Q: The target is large ribosomal subunit protein uL11 from Desulfatibacillum aliphaticivorans: MAKKVLAMVKLQVQAGKANPSPPIGPALGQHGVNIMEFCKAFNARTADQEGMVIPVVLTVYQDRSFSFITKTPPASVLILKAAKLAKGSSDPKKIKVGKITKAQVEDIANLKMVDLNAKDMAGASKIIAGTARSMGIEVV

The starting design is an 88-residue minibinder: SDDAPYAGWTIEELLDEMMDVAFAPDEDSEEGMEQLLMIMRRIFRVARRMLRRGEDMSAEEREYVEITYEMYMHIREQLREARRRRGQ

Here is the predicted structure of the unmutated complex.
């Protein structure tokens, strides 16, 4: 895999819904990349994330092959969904805008790890809880 | 306890942060490229440590680290070329 990179293409694609129409087709077609191959691989990788827009960095190599990395949803987005809020606090230290439970923290930590395969859940939960607090959301 | 901001960050968390930086509004600036390269070097340090300790990475994590290395080489060369042109 030590191939020379020709280009990096940044896309935001609805999970499970990649197809050859714009913006995907034109963005990849100008580099000679197999558009349907990308769509199939992306849709398979993101099938369990329906309803999300997934950031993708696609790397095009000299031989016109490609690789891509997808991003999991940011913890802040998942925390807001769990707390049923549109946004966090403008002053998290003084104004608490919501609460999530420890069980919800664990669910988010588990979901956040799905695409990259899990490691230490205690560490992941600690990160999620810290992010919530930085947004003015209490963990109960 | 080990509660420093970057202590205990996993490959998964670092890859997510790399993606956040890659989509930032000024990611194509020299500062943005430098920040991206810094995160990538941290990813490589953590991956090497995991290999030395015999810790498993998932197949996807290994793939993403390999792709990140190829991206790193590309961006580093672009940054070097941009600075060389500016230095004249």
């Amino acid at each position: 895999m030590a191939k020379k990179v020709l280009a990096m293409v940044k896309l935001q694609v609805q999970a499970g819904k990649a197809n050859p129409s714009p913006p995907i087709g034109p963005a990849l077609g100008q580099h000679g990349v197999n558009i349907m191959e990308f769509c199939k691989a992306f849709n398979a990788r993101t099938a369990d994330q329906e309803g999300m827009v997934i950031p993708v960095v696609l790397t095009v190599y000299q031989d016109r092959s490609f690789s891509f990395i997808t991003k999991t949803p940011p913890a802040s987005v998942l925390i807001l969904k769990a707390a049923k809020l549109a946004k966090g606090s403008s002053d998290p230290k003084k104004i608490k805008v919501g609460k999530i439970t420890k069980a919800q923290v664990e669910d988010i930590a588990n979901l956040k790890m799905v695409d990259l395969n899990a490691k230490d859940m205690a560490g992941a939960s600690k990160i999620i809880a810290g992010t919530a607090r930085s947004m003015g959301i209490e963990v109960v | 306890s080990d509660d420093a901001p970057y202590a205990g960050w996993t490959i998964e968390e670092l890859l997510d942060e790399m993606m956040d930086v890659a989509f930032a509004p000024d990611e194509d600036s020299e500062e943005g490229m430098e920040q991206l390269l810094m995160i990538m070097r941290r990813i490589f340090r953590v991956a090497r440590r995991m290999l030395r300790r015999g810790e498993d990475m998932s197949a996807e994590e290994r793939e993403y680290v390999e792709i990140t290395y190829e991206m790193y080489m590309h961006i580093r060369e672009q940054l070097r070329e941009a600075r060389r042109r500016r230095g004249q």

Where do they meet?

A: Mainly on the target's strands, where Met8, Val56, Val57 and Ile69 offer a hydrophobic surface bordered by Lys10 and Lys71. The binder covers it with Met19 and Phe23 from helix 1, and Tyr64, Ile67, Met71, His74 and Ile75 from helix 3. All structures and binding effects here are computed by a model, not measured.

Q: What does the binder mutation E12A do?

A: Glu12, in helix 1, only grazes the target's Lys112 and Asn117. Predicted binding is about the same with alanine, which rests against target Val114 and Asp115 and makes a backbone hydrogen bond to Val114. The glutamate seems dispensable, and the start remains the working design.

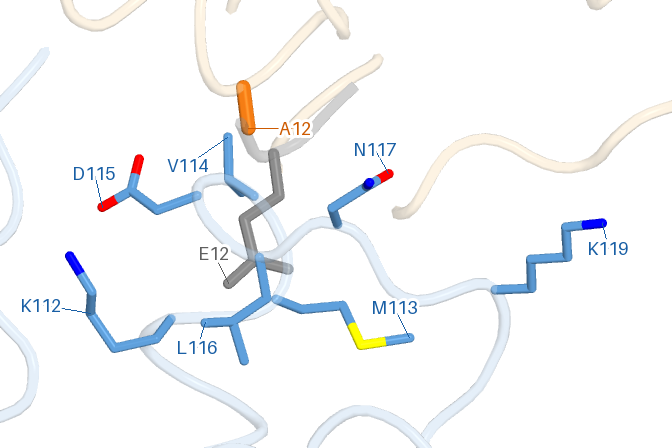
E12A near target Val114 and Asp115, with the old side chain gray, the new one orange and target residues blue. Throughout, dashed lines are the polar contacts of just the one model drawn; the discussion ignores those that don't recur across predictions.

Q: And D20E, in the same helix?

A: Asp20 forms a salt bridge with the target's Lys71. Computed binding holds level. Glutamate keeps that bridge and also reaches target Lys81, but the extra pairing apparently adds little.

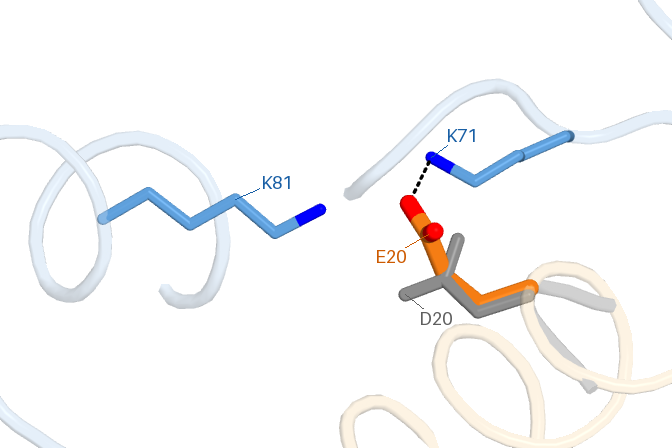
D20E with target Lys71 and Lys81.

Q: What about D20Y/F23L?

A: This replaces both the bridging aspartate and Phe23, which lies against the target's Lys10, Leu11, Pro55, Val56 and Val57. The variant is probably less likely to bind, by the model. Tyrosine cannot form the salt bridge, and the smaller leucine loses Leu11 and Val56. Either loss could matter.

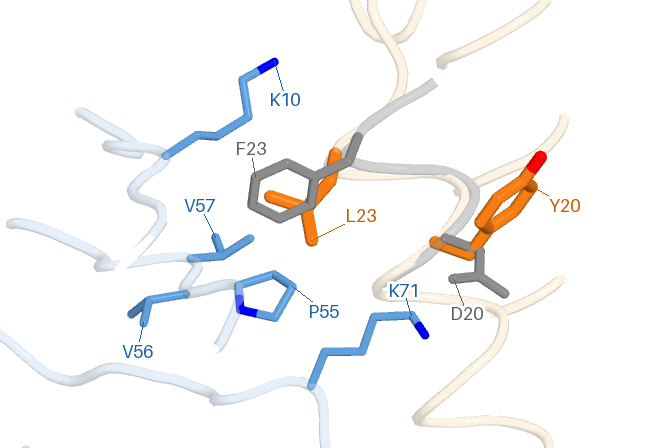
D20Y/F23L with target Lys10, Pro55, Val57 and Lys71.

Q: How does D16W/Y64M fare?

A: Asp16, in helix 1, just brushes target Lys71, while Tyr64 hydrogen-bonds to the target's Arg45 and Thr70 and leans on Ile69. Predicted binding is weaker. Tryptophan spreads along target Lys71 to Pro74, and methionine keeps Ile69 without the hydrogen bonds. Their loss is a plausible cause, though this variant cannot separate the two mutations.

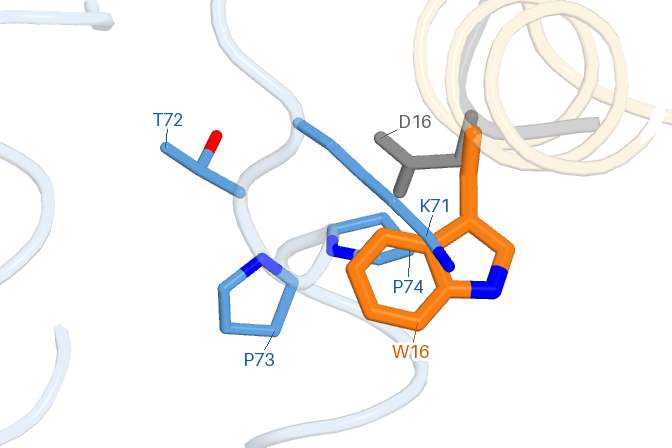
D16W beside target Lys71 through Pro74.

Q: What happens with F23H?

A: The Phe23 ring sits between the target strands carrying Lys10 and Val56. Computed binding hardly moves. Histidine still touches target Lys10 and Pro55, and it hydrogen-bonds to the backbone of Leu11 and Val56, which may offset the reduced hydrophobic contact.

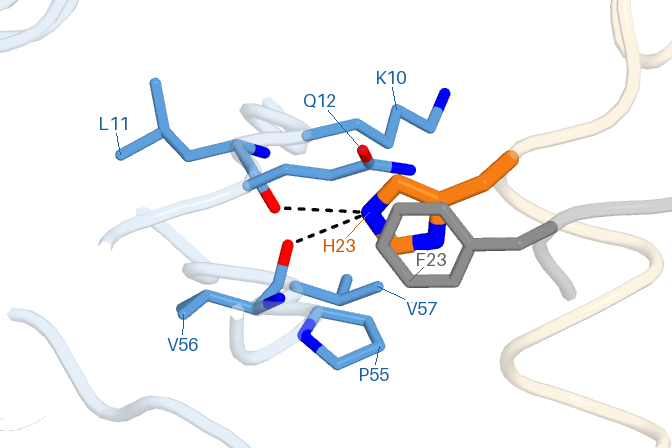
F23H among target Lys10, Leu11, Pro55 and Val56.

Q: And E70V, in helix 3?

A: Glu70 lies against the target's Tyr61 and hydrogen-bonds to it. Computed binding goes down. Valine scarcely reaches target Val5 and Tyr61, and its side chain cannot hydrogen-bond, which suggests that this spot favors a polar group.

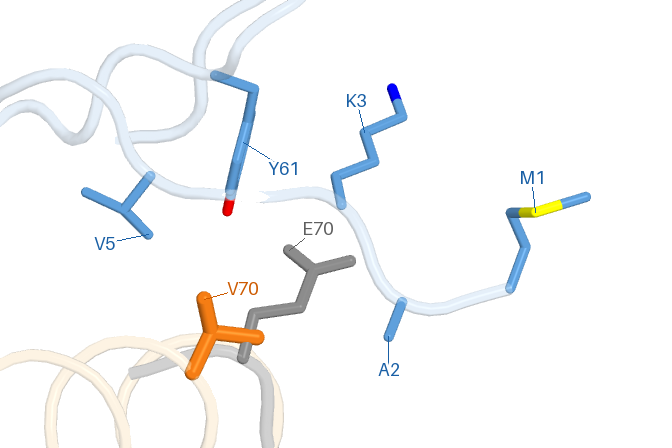
E70V near target Val5 and Tyr61.

Q: What does E61R do?

A: The binder's Glu61, also in helix 3, has no lasting contact with the target. Predicted binding is stronger, and E61R enters the working design. Arginine meets target Asp115 and hydrogen-bonds to its backbone. A long, positive side chain probably suits this acidic neighbor better than a negative one.

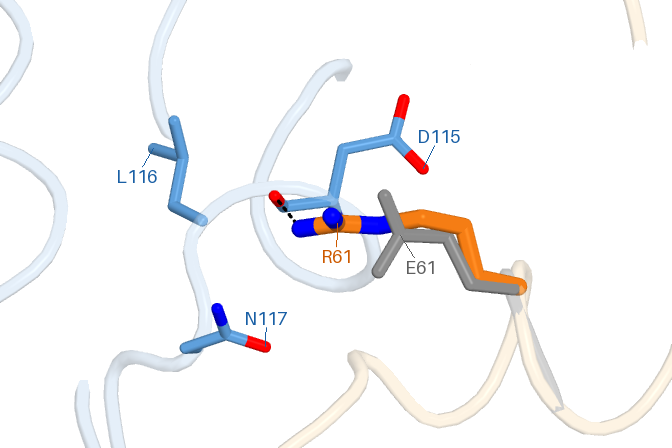
E61R with target Asp115, Leu116 and Asn117.

Q: On that background, what about I67Y?

A: Ile67 nestles against the target's Ser67 and Ile69. The variant is far less likely to bind, by the model. No reliable arrangement of the complex emerges, so there are no new contacts to interpret. The ring may simply be too bulky here.

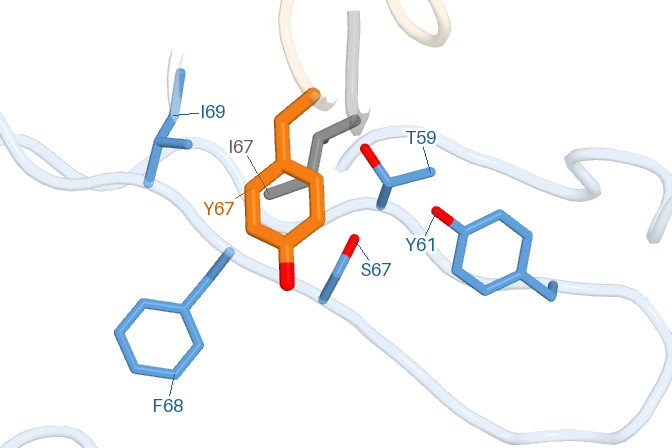
I67Y with target Ser67 and Ile69.

Q: And F23W/I67T?

A: These alter both helices, with Phe23 lying over the target's Lys10 to Gln12 and Pro55 to Val57, and Ile67 over its Ser67 and Ile69. Computed binding drops sharply. Tryptophan loses target Val56 and Val57, while threonine keeps both neighbors and hydrogen-bonds to Ser67. Poorer hydrophobic coverage at either position could be responsible.

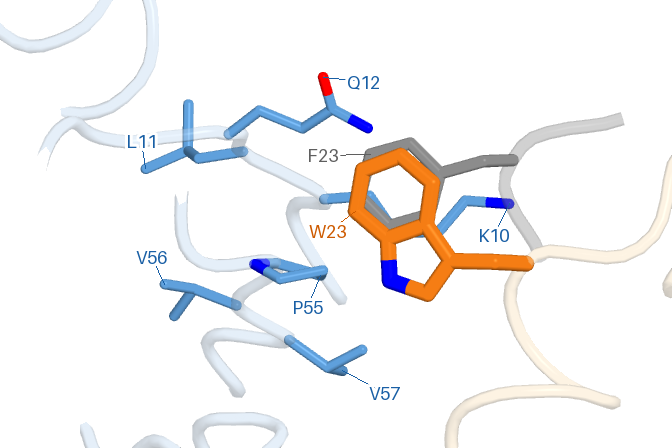
F23W with target Lys10, Gln12, Pro55 and Val57.

Q: How does E27W compare?

A: Glu27, in a binder loop, forms a salt bridge with target Lys10. Predicted binding is essentially unchanged, so the mutation is not kept. Tryptophan settles on target Met8, while the binder's His74 loses contact with that residue. It looks like an even trade.

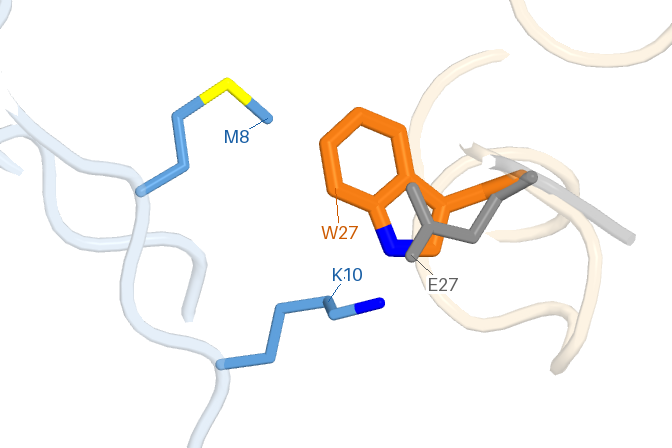
E27W with target Met8 and Lys10.

Q: What does Y64M do by itself?

A: Tyr64 still bonds to the target's Arg45 and Thr70 and touches Ile69. With methionine, predicted binding is far weaker, and the model cannot place the binder with confidence. The tyrosine's ring, its hydroxyl or both probably help to seat helix 3.

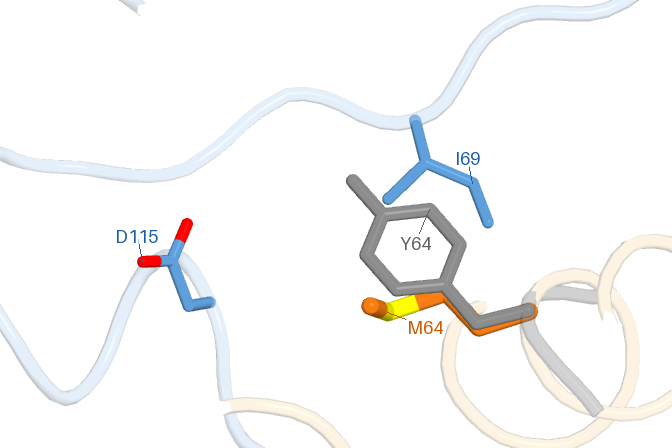
Y64M with target Ile69 and Asp115.

Q: What about E70N?

A: In the working design, Glu70 touches the target's Ala2 and hydrogen-bonds to its Tyr61. Computed binding goes up, and E70N is carried forward with E61R. Asparagine keeps those contacts and adds a hydrogen bond to the backbone of target Lys3. Its amide can both donate and accept hydrogen bonds, which may explain the fit.

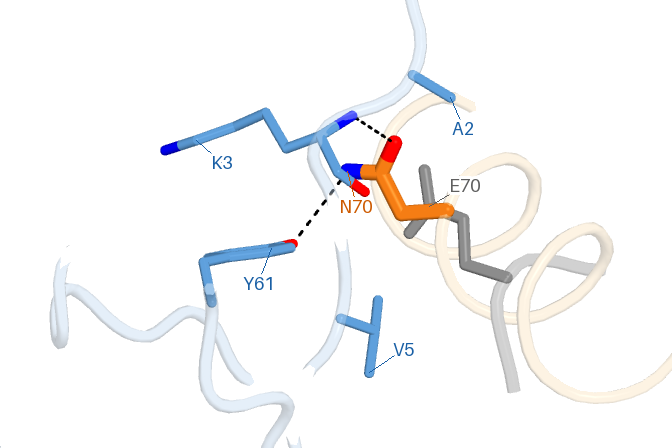
E70N with target Ala2, Lys3 and Tyr61.

Q: And I75Y?

A: Ile75, further along helix 3, rests on target Met8. The variant is about as likely to bind, by the model. Tyrosine rests on the same methionine, so there seems to be room for a ring but no benefit from it.

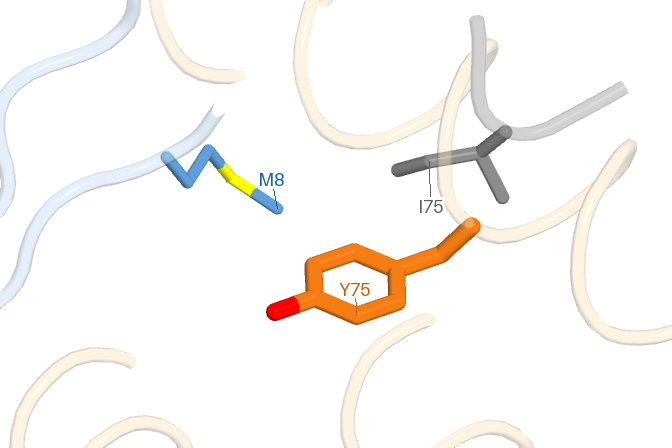
I75Y beside target Met8.

Q: How does D20E behave in this working design?

A: Asp20 is still paired with the target's Lys71. There is no clear change in predicted binding. This time glutamate only skims the lysine, and the binder's Asp16 also loses a bridge to it, suggesting that these charge pairs contribute little.

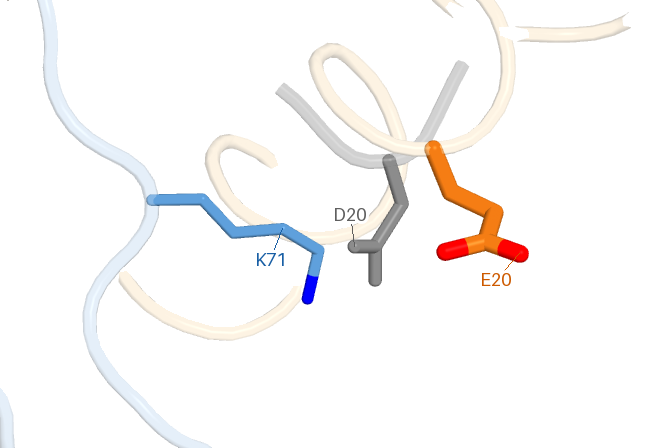
D20E beside target Lys71.

Q: What happens with R62L/Y64K?

A: Arg62, in helix 3, makes no consistent contact, whereas Tyr64 engages the target's Arg45, Ile69 and Thr70. Computed binding slips slightly. Leucine also finds no partner, and lysine only brushes Ile69. Losing the tyrosine's bonds is the likelier cause, but the contacts do not explain why the cost is so much smaller than with Y64M.

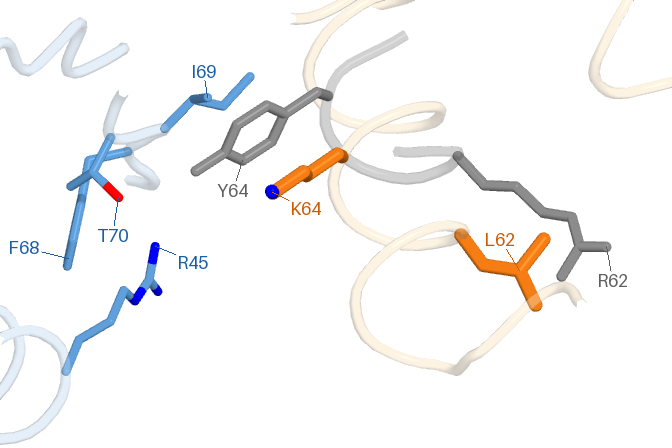
R62L/Y64K with target Arg45, Ile69 and Thr70.

Q: And R61L/N70D?

A: Here Arg61 only lightly touches the target's Val114 and Asp115, while Asn70 contacts its Ala2, Lys3 and Tyr61. The model finds this variant less likely to bind. Leucine has no steady partner, and aspartate keeps only Tyr61, losing the Lys3 backbone bond. Both mutations remove residues that helped earlier, so either may contribute.

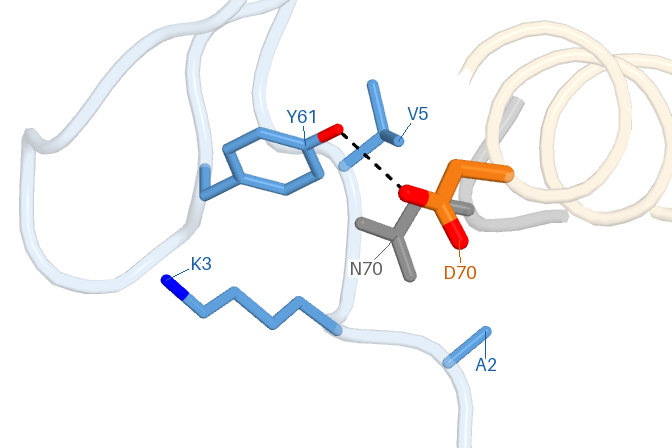
N70D with target Ala2, Lys3 and Tyr61.

Q: What does N70F do?

A: Asn70 hydrogen-bonds to the target's Tyr61 and Lys3 backbone, and touches Ala2. Predicted binding weakens. Phenylalanine touches all three but makes neither bond. As with valine, a nonpolar side chain seems a poor substitute for hydrogen bonding here.

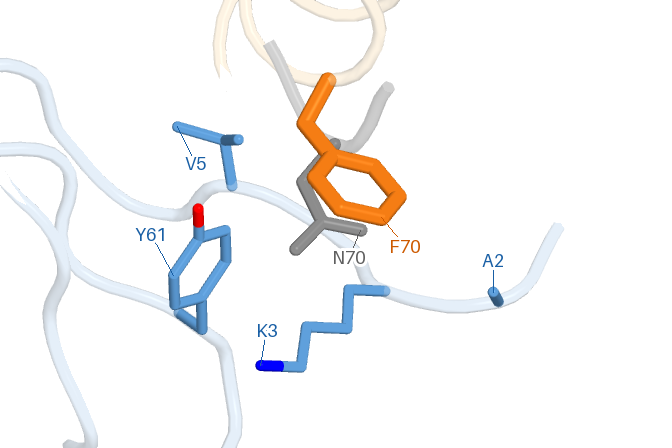
N70F with target Ala2, Lys3 and Tyr61.

Q: How about Y64K/H74K?

A: Tyr64 bonds to the target's Arg45 and Thr70, and His74 lies on its Val5 and Met8. Computed binding goes down a little. The binder's Lys74 preserves both of the histidine's contacts, while its Lys64 makes only glancing contact with target Ile69. That hints at position 64 again, without isolating it.

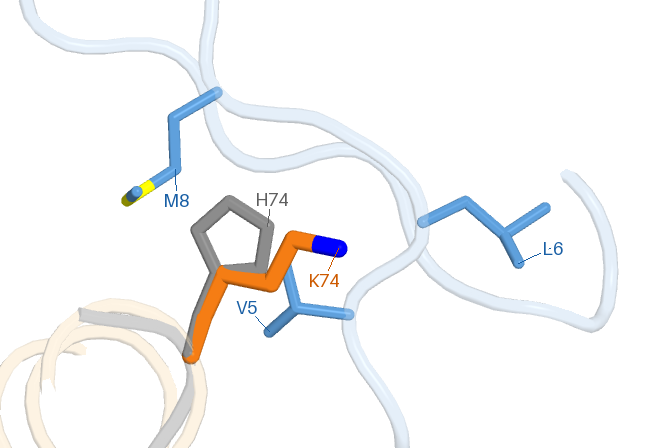
H74K with target Val5, Leu6 and Met8.

Q: And A22L/E27W?

A: Ala22, in helix 1, hydrogen-bonds through its backbone to target Lys10, the lysine that Glu27 pairs with. The variant is more likely to bind, by the model, and both mutations are kept. Leucine retains the backbone bond and reaches target Val57, which the binder's Met71 no longer touches, while tryptophan covers target Met8. E27W alone makes little difference on an earlier background, so the gain may come from leucine or from the pair together.

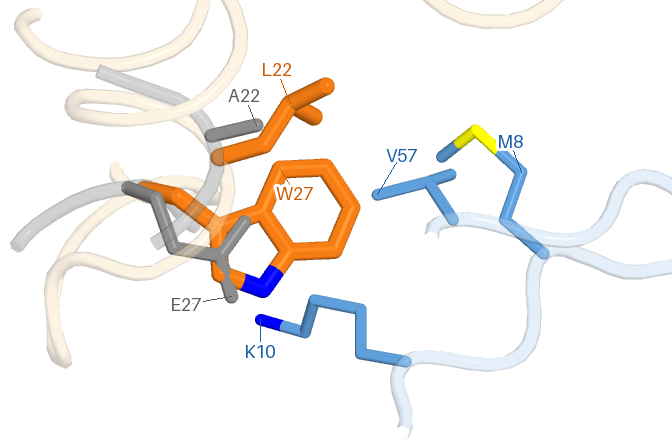
A22L/E27W with target Met8, Lys10 and Val57.

Q: Which design comes out best overall?

A: The one carrying A22L/E27W/E61R/E70N: SDDAPYAGWTIEELLDEMMDVLFAPDWDSEEGMEQLLMIMRRIFRVARRMLRRGEDMSAERREYVEITYNMYMHIREQLREARRRRGQ

Its predicted binding is far stronger than that of the start, and the model is moderately confident in the interface.

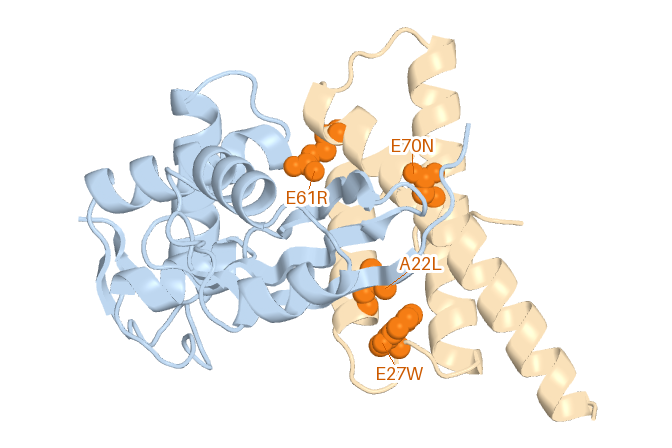
The whole final complex, with the target pale blue, the binder pale orange and side chains that differ from the start as orange spheres.

Q: So what does this target want from a binder?

A: The predictions favor a closely fitted hydrophobic center. The binder's Met19, Leu22 and Phe23 gather around target Val57, its Ile67 sits on target Ile69, and its Trp27, Met71, His74 and Ile75 surround target Met8.

Around that center, they favor particular polar groups: tyrosine at binder position 64 for the target's Arg45 and Thr70, asparagine at 70 for its Tyr61 and Lys3 backbone, and arginine at 61, which forms a salt bridge with target Asp115 in the final design. Binder positions 12, 20 and 75 tolerate the single mutations tried, and 23 accepts histidine.

The predictions argue against replacing Tyr64, especially with methionine, against tyrosine at 67, and against nonpolar residues at 70. They also strongly disfavor combining tryptophan at 23 with threonine at 67.